Side-chain replacements in a minibinder against a MarR-type protein

The target was an HTH marR-type domain-containing protein, a member of a helix-turn-helix family known for binding DNA. Its site was largely helical, mixing nonpolar patches with long, charged side chains.

Target sequence: MSVMESLRLWREADRALAEASRRYMRLNESDMRAIRMLMQAQKQGQIITPRDIASEVGISSASTTKLIDRLVAAGHLIRAPHPKDQRSICISVTPETAQAARETIGRQHARRFDAAVAMSSDEREVVIRFLTALAEADEPQGDLTAQ

Starting binder, 91 residues: SSDEDAKRVKLFQNIQLLFEALEKVLLDPNFSSSDFKKIRDFILILAENPGITSWDDVEAAMQKVLDGLDTEDAKAELQAVFDEVVAEVNQ

This is the structural model for those sequences.
């Protein structure tokens, strides 16, 4: 098995883990995009409206309303009045959903460190050398980086 | 309360920054297998332990990891990664 086939297998396994985590939380791809956007926005102190969600997910306003309704009913999102316009609403993530995402993402990162734990120092150096050489091969052509 | 909810979401956001930043040390030659195991266990503690309820708890857990690393070079590298996250958390 080639190194490149091994990388493809890892990407497939990573995707499968993410899918299993979505099933545990009962979320589809659009739901996860919305939640990730909301969590990133809350980190930056940004106020997010349903229009912002529609743009991020790439769906109609009617589909956005259905998505928000479903996620509020499932305990993932909260609607609140916009602080500067009482006629508008903003959307945020519930603490419970933030915690579940934390656990999912934490397990994914921990699995990556498990792979490092299983390798010897020499094996780690070989991987570093290969990936560094691969990265250098992708640089703009020139004689300065003759490998 | 809504204040407690906001604190819990903020803690999640800050832990996510830390998980992302820890990728910088993955396979770093300054770290032993034992060091990676300690970092791995730290990630799971932050992800799954209900006793981690504040950033102070995160800092205390990180200090235990730092104290347990094999070499001063590993400690310096992990400390630098953590310091970057702390700077972001305090913005």
């Amino acid at each position: 098995m080639s190194v490149m086939e091994s990388l493809r297998l890892w990407r497939e396994a990573d995707r499968a883990l993410a899918e299993a985590s979505r099933r545990y939380m009962r979320l589809n791809e659009s739901d996860m995009r919305a939640i990730r956007m909301l969590m990133q926005a809350q980190k930056q102190g940004q106020i997010i409206t349903p229009r912002d969600i529609a743009s991020e997910v790439g769906i109609s306003s009617a589909s956005t309303t259905k998505l928000i309704d479903r996620l509020v009913a499932a305990g993932h999102l909260i609607r609140a009045p916009h602080p500067k316009d009482q006629r508008s609403i903003c959307i945020s993530v519930t603490p419970e959903t933030a915690q579940a995402a934390r656990e999912t993402i934490g397990r994914q990162h921990a699995r990556r460190f498990d792979a490092a734990v299983a390798m010897s120092s020499d094996e780690r150096e070989v991987v570093i050398r290969f990936l560094t050489a691969l990265a250098e091969a992708d640089e703009p052509q020139g004689d300065l980086t003759a490998q | 309360s809504s204040d407690e909810d906001a604190k819990r979401v903020k803690l999640f956001q800050n832990i996510q920054l830390l998980f992302e930043a820890l990728e910088k040390v993955l396979l770093d030659p300054n770290f032993s297998s034992s060091d990676f195991k300690k970092i791995r266990d730290f990630i799971l503690i932050l992800a799954e332990n209900p006793g981690i309820t504040s950033w102070d708890d995160v800092e205390a857990a990180m200090q235990k990891v730092l104290d347990g690393l094999d070499t001063e070079d590993a400690k310096a590298e992990l400390q630098a990664v953590f310091d970057e996250v702390v700077a972001e958390v305090n913005q």

The binder's first helix ran from target P95 past R102 to H109, a loop reached target R124, and its second helix returned across target F113 and R107. All structures and binding outcomes here came from computation, not from experiment. Each candidate was made from the best design so far, called the parent, and compared with it.

The first candidate was Q13L/P29T. In the first helix, Q13 lay against target Q42 and K43, while P29 in the loop grazed target I128. As long as both replacements were included, the binder was predicted to outbind the parent, and they were carried forward. L13 met target M39 and K43, and T29 reached target E125. Leucine plausibly suited the nonpolar methionine, though either replacement could have supplied the gain.

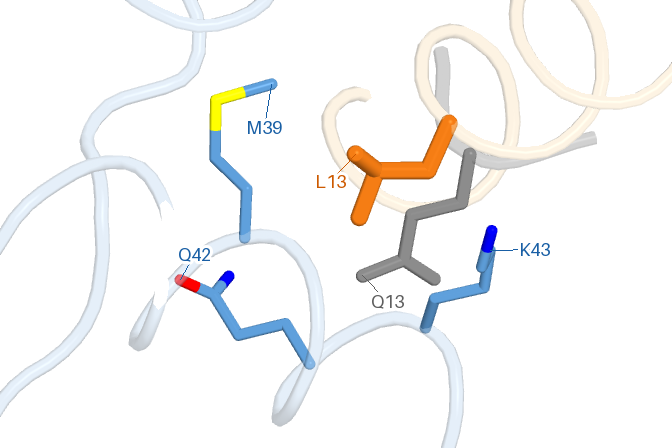
Q13L near target M39, Q42 and K43, with the old side chain gray, the new one orange and target residues blue. The close-ups each come from a single predicted structure, whose polar contacts are dashed; some don't hold up in repeat predictions, and the text doesn't count them.

In F12Y/K37W/I43L, the original F12 touched target A98, Q99 and R102, K37 brushed target V117, and I43 covered target G106, H109, A110 and F113. Once these replacements were made, the binder was expected to bind as before, so the parent stayed. Y12 added a hydrogen bond to target Q99 and W37 rested on target V117, but L43 lost target G106. Small gains and losses may have cancelled.

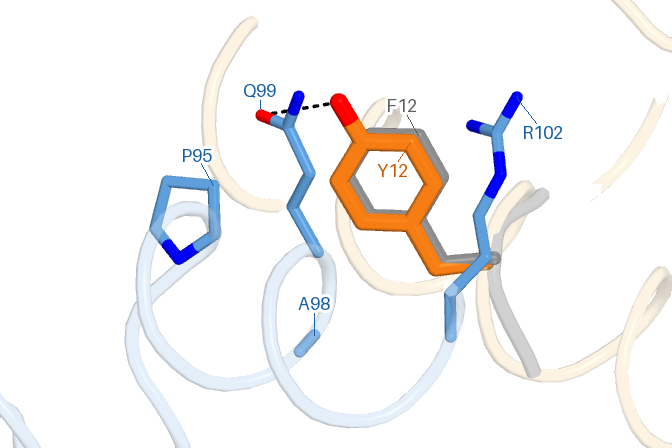
F12Y beside target P95, A98, Q99 and R102.

Next came I15V/T29S/R40K. I15 touched target R102, T29 touched target E125, and R40 lay across target A110 and F113 while forming a salt bridge with D114. Grafting these onto the parent left its predicted grip about the same. V15 kept its contact and S29 made only glancing ones. K40 lost target F113 but preserved the salt bridge, which probably made lysine an adequate substitute here.

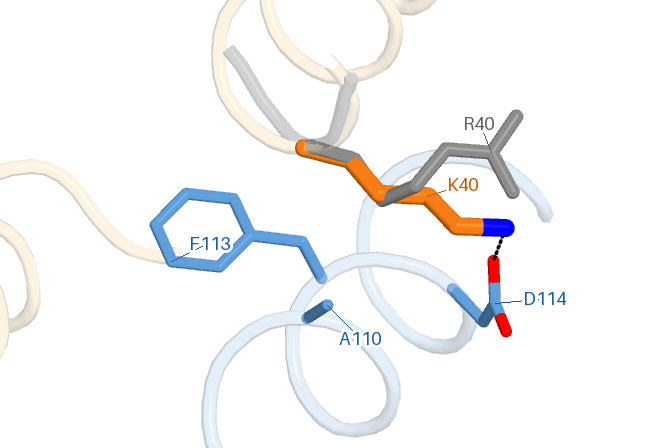
R40K beside target A110, F113 and D114.

S33W/A47R changed both ends of the second helix. S33 hydrogen-bonded to the backbone of target V117 and M119, and the backbone of A47 bonded to target Q99. The pair yielded a binder predicted to grip far less firmly than the parent. No reliable bound arrangement emerged, perhaps because these closely fitted positions had little room for such large side chains.

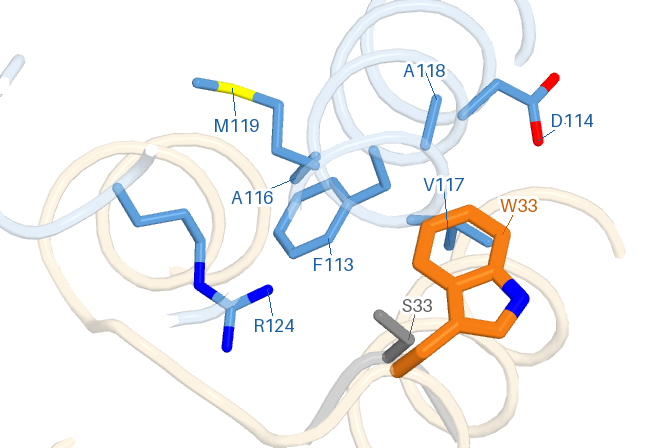
S33W laid onto the parent's pose, near target V117, M119 and R124.

I15W/S33Q replaced the isoleucine against target R102 and that same hydrogen-bonding serine. With both included, the binder was predicted to fall far short of the parent, and its placement was uncertain. Both candidates that enlarged S33 had fared badly, suggesting a need for a small residue, although the bulky W15 could also have been responsible.

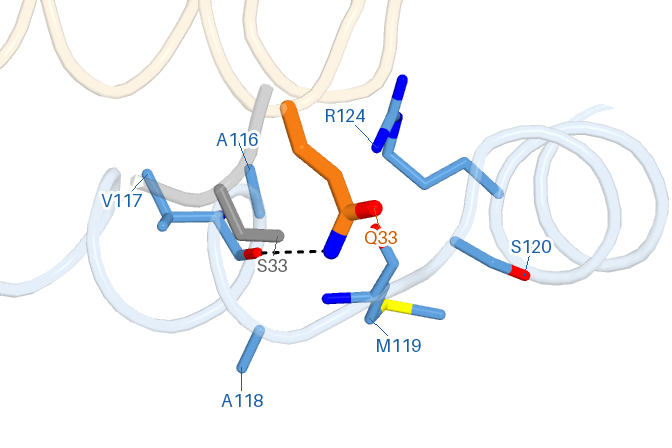
S33Q near target V117, M119 and R124.

F12D/L13I/F19W altered the first helix, where F12 touched target A98, Q99 and R102, L13 touched target M39 and K43, and F19 covered target I105, G106 and H109. Once altered, the binder was modelled as binding much like the parent. D12 formed a salt bridge with target R102, I13 kept the leucine's partners, and W19 also reached target R102. Polar bonding at position 12 may have compensated for the missing ring.

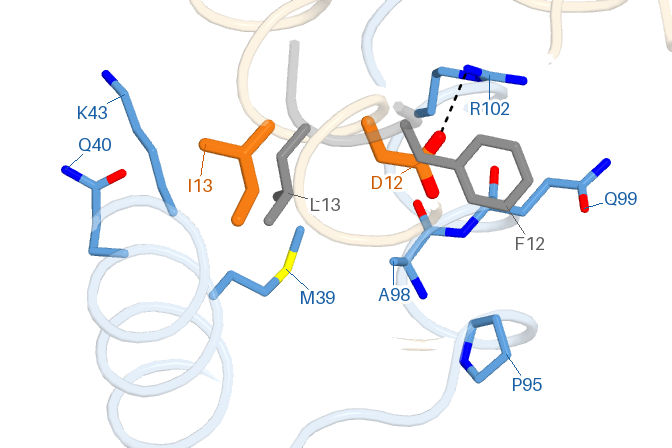
F12D and L13I with target M39, K43, A98, Q99 and R102.

In Q16K/L17Q/E48F, the old Q16 lay against target R102 and I105, L17 skimmed target K43, and E48 formed a salt bridge with target R107. Grafting the set onto the parent improved its predicted grip, making this the new parent. K16 touched target I105, Q17 hydrogen-bonded to target K43, and F48 lay along target E103 and R107. Binder F12 also shifted toward target M39, A101 and I105. The carbon stems of charged residues can support a ring such as F48, but its share of the gain was not isolated.

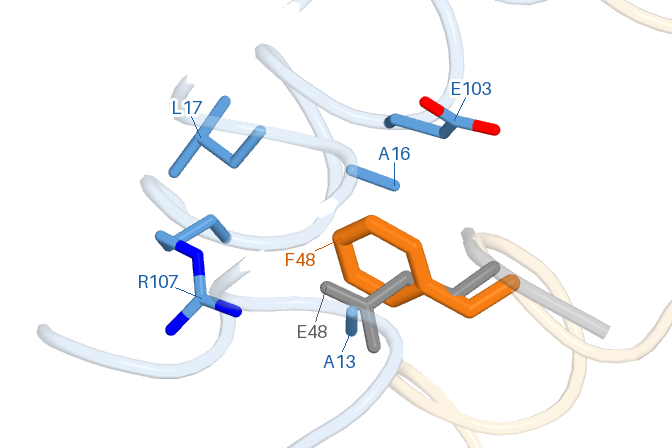
E48F near target E103 and R107, with the old binder laid onto the new pose.

D5L/R40W replaced an aspartate resting on target P95 and the arginine paired with target D114. This yielded a binder expected to hold far less firmly than the parent, with no dependable pose. Tryptophan cannot form a salt bridge and may have crowded the site, though a cost from D5L was also possible.

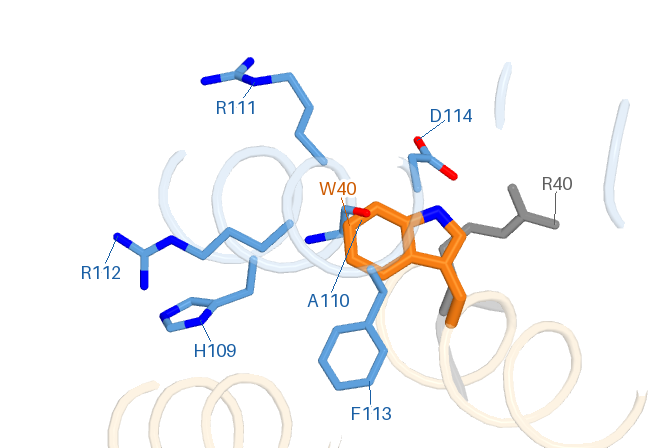
R40W laid onto the parent's pose, near target A110, F113 and D114.

The next candidate was F12G/N14L. F12 now contacted target M39, A101, R102 and I105, and N14 hydrogen-bonded to target K43. As long as it carried this pair, the binder was predicted to underperform the parent badly, and it could not be placed with confidence. Since aspartate had been tolerated at position 12, likelier causes than ring loss alone were glycine's tendency to loosen helices or the removal of N14's bond.

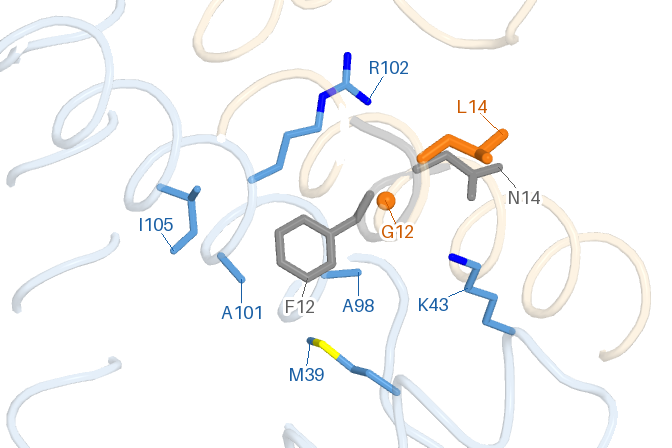
F12G and N14L laid onto the parent's pose, near target M39, K43 and R102.

D5I/N14K/E23R involved D5 against target P95, N14 bonded to target K43, and E23, which hydrogen-bonded to target H109 and formed a salt bridge with R112. Once all three were replaced, predicted binding became far looser, and no trustworthy pose remained. Repulsion was a reasonable explanation, since two new positive charges occupied positions that had faced basic target residues.

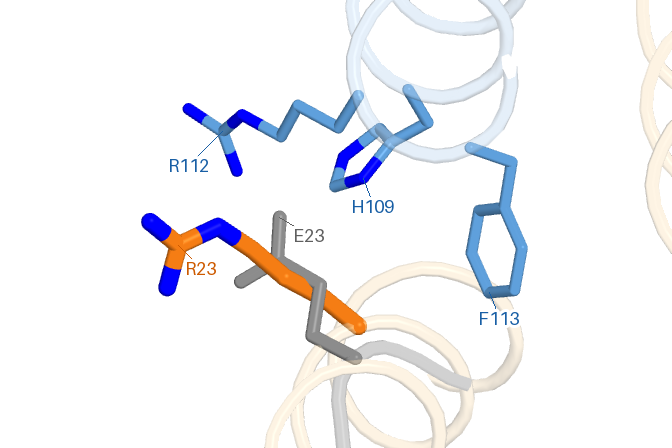
E23R laid onto the parent's pose, near target H109, R112 and F113.

L13D/E23Y changed the leucine against target M39, Q40 and K43, together with the glutamate linking target H109 and R112. Grafting it onto the parent greatly loosened the modelled grip. D13 gained a salt bridge with target K43 but left M39, while Y23 merely leaned on target R112. The new charge pair apparently could not repay the lost nonpolar contact and glutamate bonds.

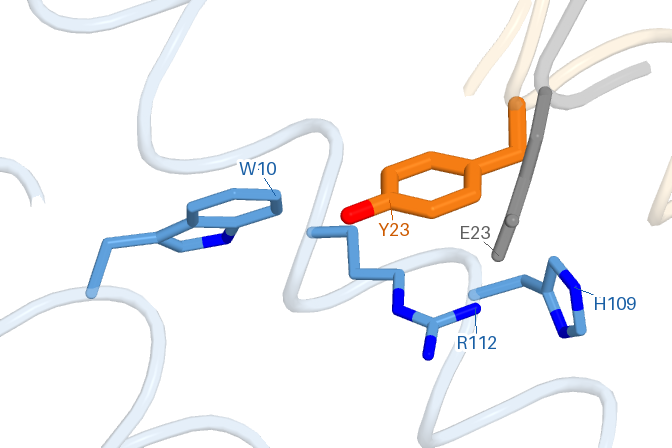
E23Y with target W10, H109 and R112.

In R40K/D41I, the original R40 paired with target D114, whereas D41 had no lasting contact with the target. The combination yielded a binder predicted to grip far less firmly than the parent, without a well-defined pose. R40K had been tolerated in an earlier parent, so suspicion fell on D41I or the pairing, though the contacts did not explain why.

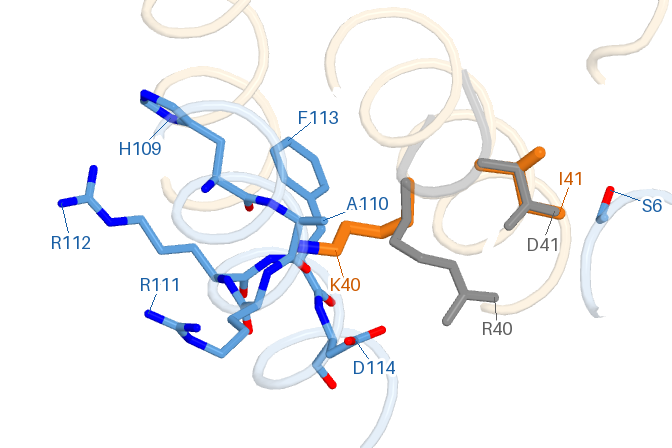
R40K and D41I laid onto the parent's pose, near target A110, F113 and D114.

L26I/F48L/I52E followed. L26 touched target R112 and F113, F48 touched target E103 and R107, and the backbone of loop residue I52 bonded to target R102. With these included, the binder was expected to trail the parent by a wide margin, and its position was unresolved. Branching near the helix backbone at 26, or a new charge at 52, might have disturbed the binder's shape.

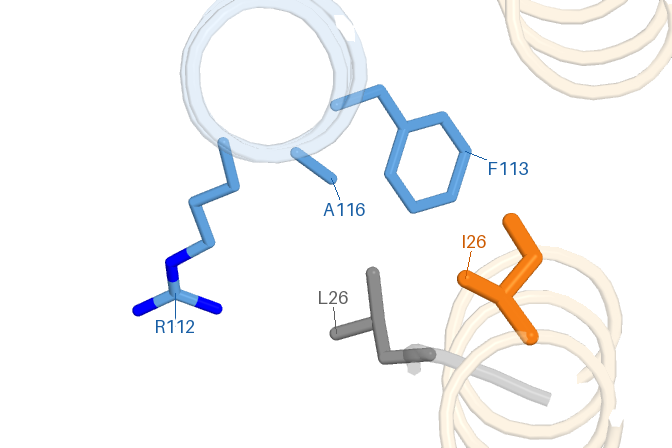
L26I beside target R112, F113 and A116.

E23P/F48E replaced the glutamate bonded to target H109 and R112 and the ring lying on target E103 and R107. Once both were exchanged, the binder was predicted to bind more loosely. E48 regained its salt bridge with target R107, but P23 scarcely reached the target, and binder L26 lost target R112. The missing E23 bonds and proline's strain on a helix probably contributed.

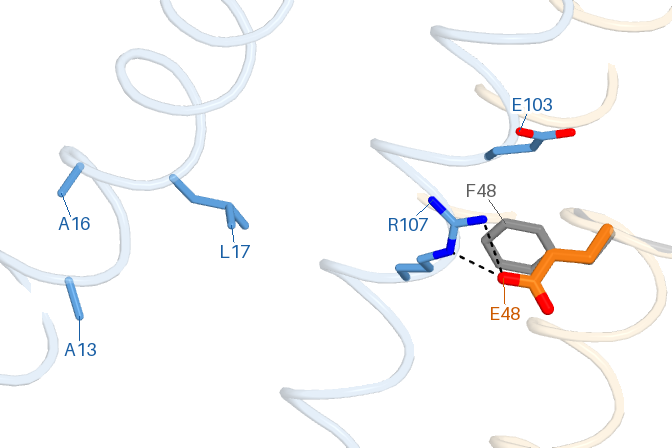
F48E near target E103 and R107.

In A6L/V9L/F19Y, the old A6 grazed target Q42, V9 touched target M39 and Q42, and F19 covered target I105, G106 and H109. Grafting these larger residues onto the parent loosened its computed grip. L6 reached target M32, R36 and M39, L9 met target I35 and A98, and Y19 bonded to the backbone of target R102. However, the binder shifted and its F12 and L13 lost target M39, so the new contacts seemingly displaced more useful ones.

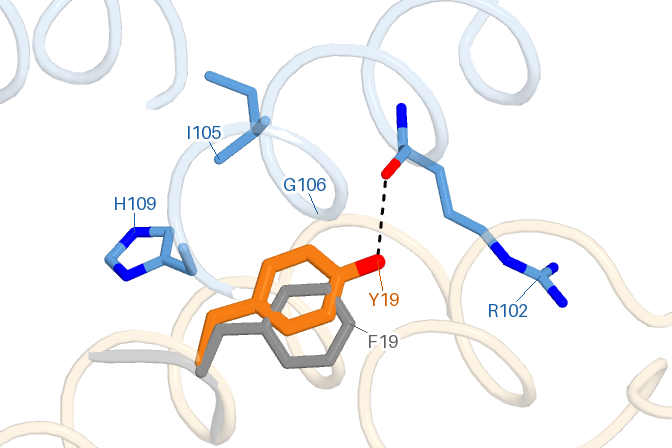
F19Y near target R102, I105, G106 and H109, with the old binder laid onto the new pose.

F12S/K16I/F36L spanned both helices. F12 touched target M39, A101, R102 and I105, K16 touched target I105, and F36 lay against target F113 and R124. The set yielded a binder predicted to grip more firmly, and it became the parent. S12 hydrogen-bonded to target R102, I16 covered target A101, R102 and I105, and L36 added target A116. Binder R8 also gained a salt bridge with target E96. Isoleucine may have taken over the ring's nonpolar role, though the three effects could not be separated.

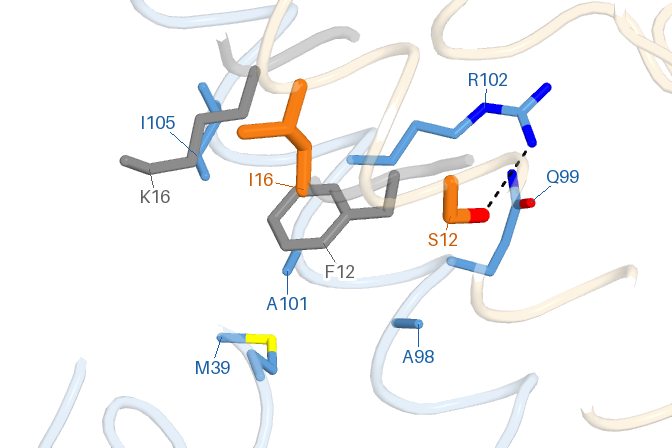
F12S and K16I with target A98, A101, R102 and I105.

In L13F/E20K/D28N, the original L13 touched target M39, Q42 and K43, E20 brushed target H109, and the backbone of D28 bonded to target R124. With this set included, predicted binding tracked the parent closely. F13 still covered target M39 and K43, while K20 and N28 made only faint contact. Position 13 appeared to accept nonpolar side chains of several shapes.

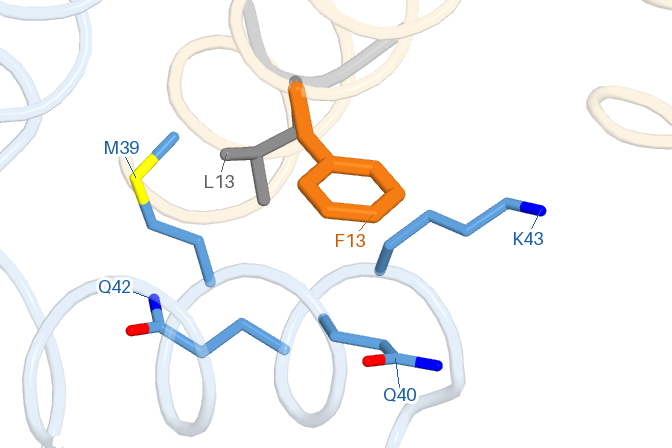
L13F beside target M39, Q40, Q42 and K43.

F31Q/F48D replaced two rings: F31 bonded through its backbone to target R124, and F48 rested on target E103 and R107. Once both were changed, the binder was expected to bind as before. Q31 kept the backbone bond, which needs no particular side chain, and D48 formed a salt bridge with target R107. In this parent, charge pairing seemed able to stand in for ring packing.

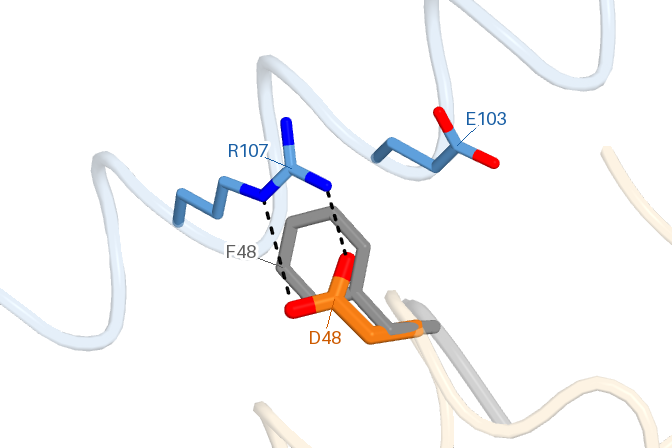
F48D beside target E103 and R107.

L13I/I15A/A47V changed L13 against target M39, Q42 and K43, I15 against target R102, and A47, whose backbone bonded to target Q99. Grafting these onto the parent left its predicted grip essentially unchanged, so they were not kept. I13 held target M39 and K43, A15 still reached target R102, and V47 traded the backbone bond for contact with target E103 and G106. These modest exchanges probably balanced out.

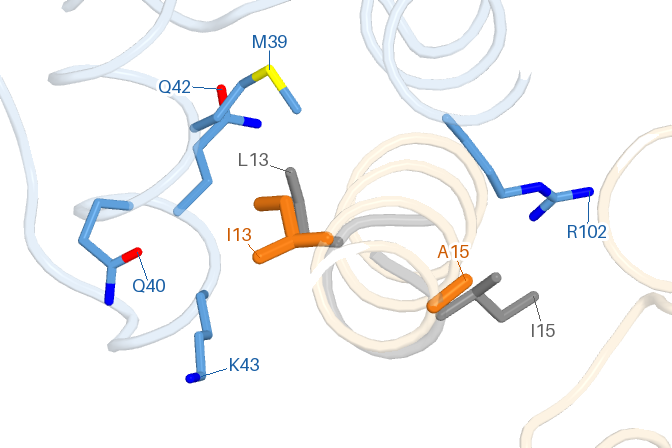
L13I and I15A with target M39, K43 and R102.

The best design overall was the parent established by F12S/K16I/F36L. Relative to the start it carried F12S/Q13L/Q16I/L17Q/P29T/F36L/E48F, and it was predicted to bind far better, with a confidently modelled interface.

Final sequence: SSDEDAKRVKLSLNIIQLFEALEKVLLDTNFSSSDLKKIRDFILILAFNPGITSWDDVEAAMQKVLDGLDTEDAKAELQAVFDEVVAEVNQ

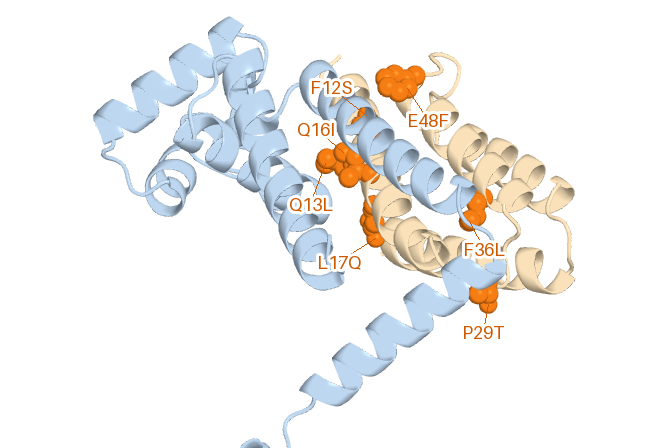
The whole final complex, with the target pale blue, the binder pale orange and side chains that differ from the start as orange spheres.

For this target, the predictions favored nonpolar packing flanked by specific polar bonds. On the binder's first helix, that meant a nonpolar residue at 13 against target M39 and K43, isoleucine at 16 against target A101 and I105 alongside serine at 12, and an aromatic ring at 19 over target G106 and H109. Binder V25, L26, L36, I39 and I43 surrounded target F113. The favored polar anchors were glutamate at 23 for target H109 and R112, a small serine at 33 for the target backbone, and a positive residue at 40 for target D114. Position 48 accepted either phenylalanine or aspartate beside target R107.

The predictions disfavored candidates that removed E23, enlarged S33, put tryptophan at 40, glycine at 12 or aspartate at 13, or added bulk at 6 and 9. Those replacing D5, N14, D41 or I52 also fared poorly. Because every replacement came with others, these cautions applied most securely to the combinations tried.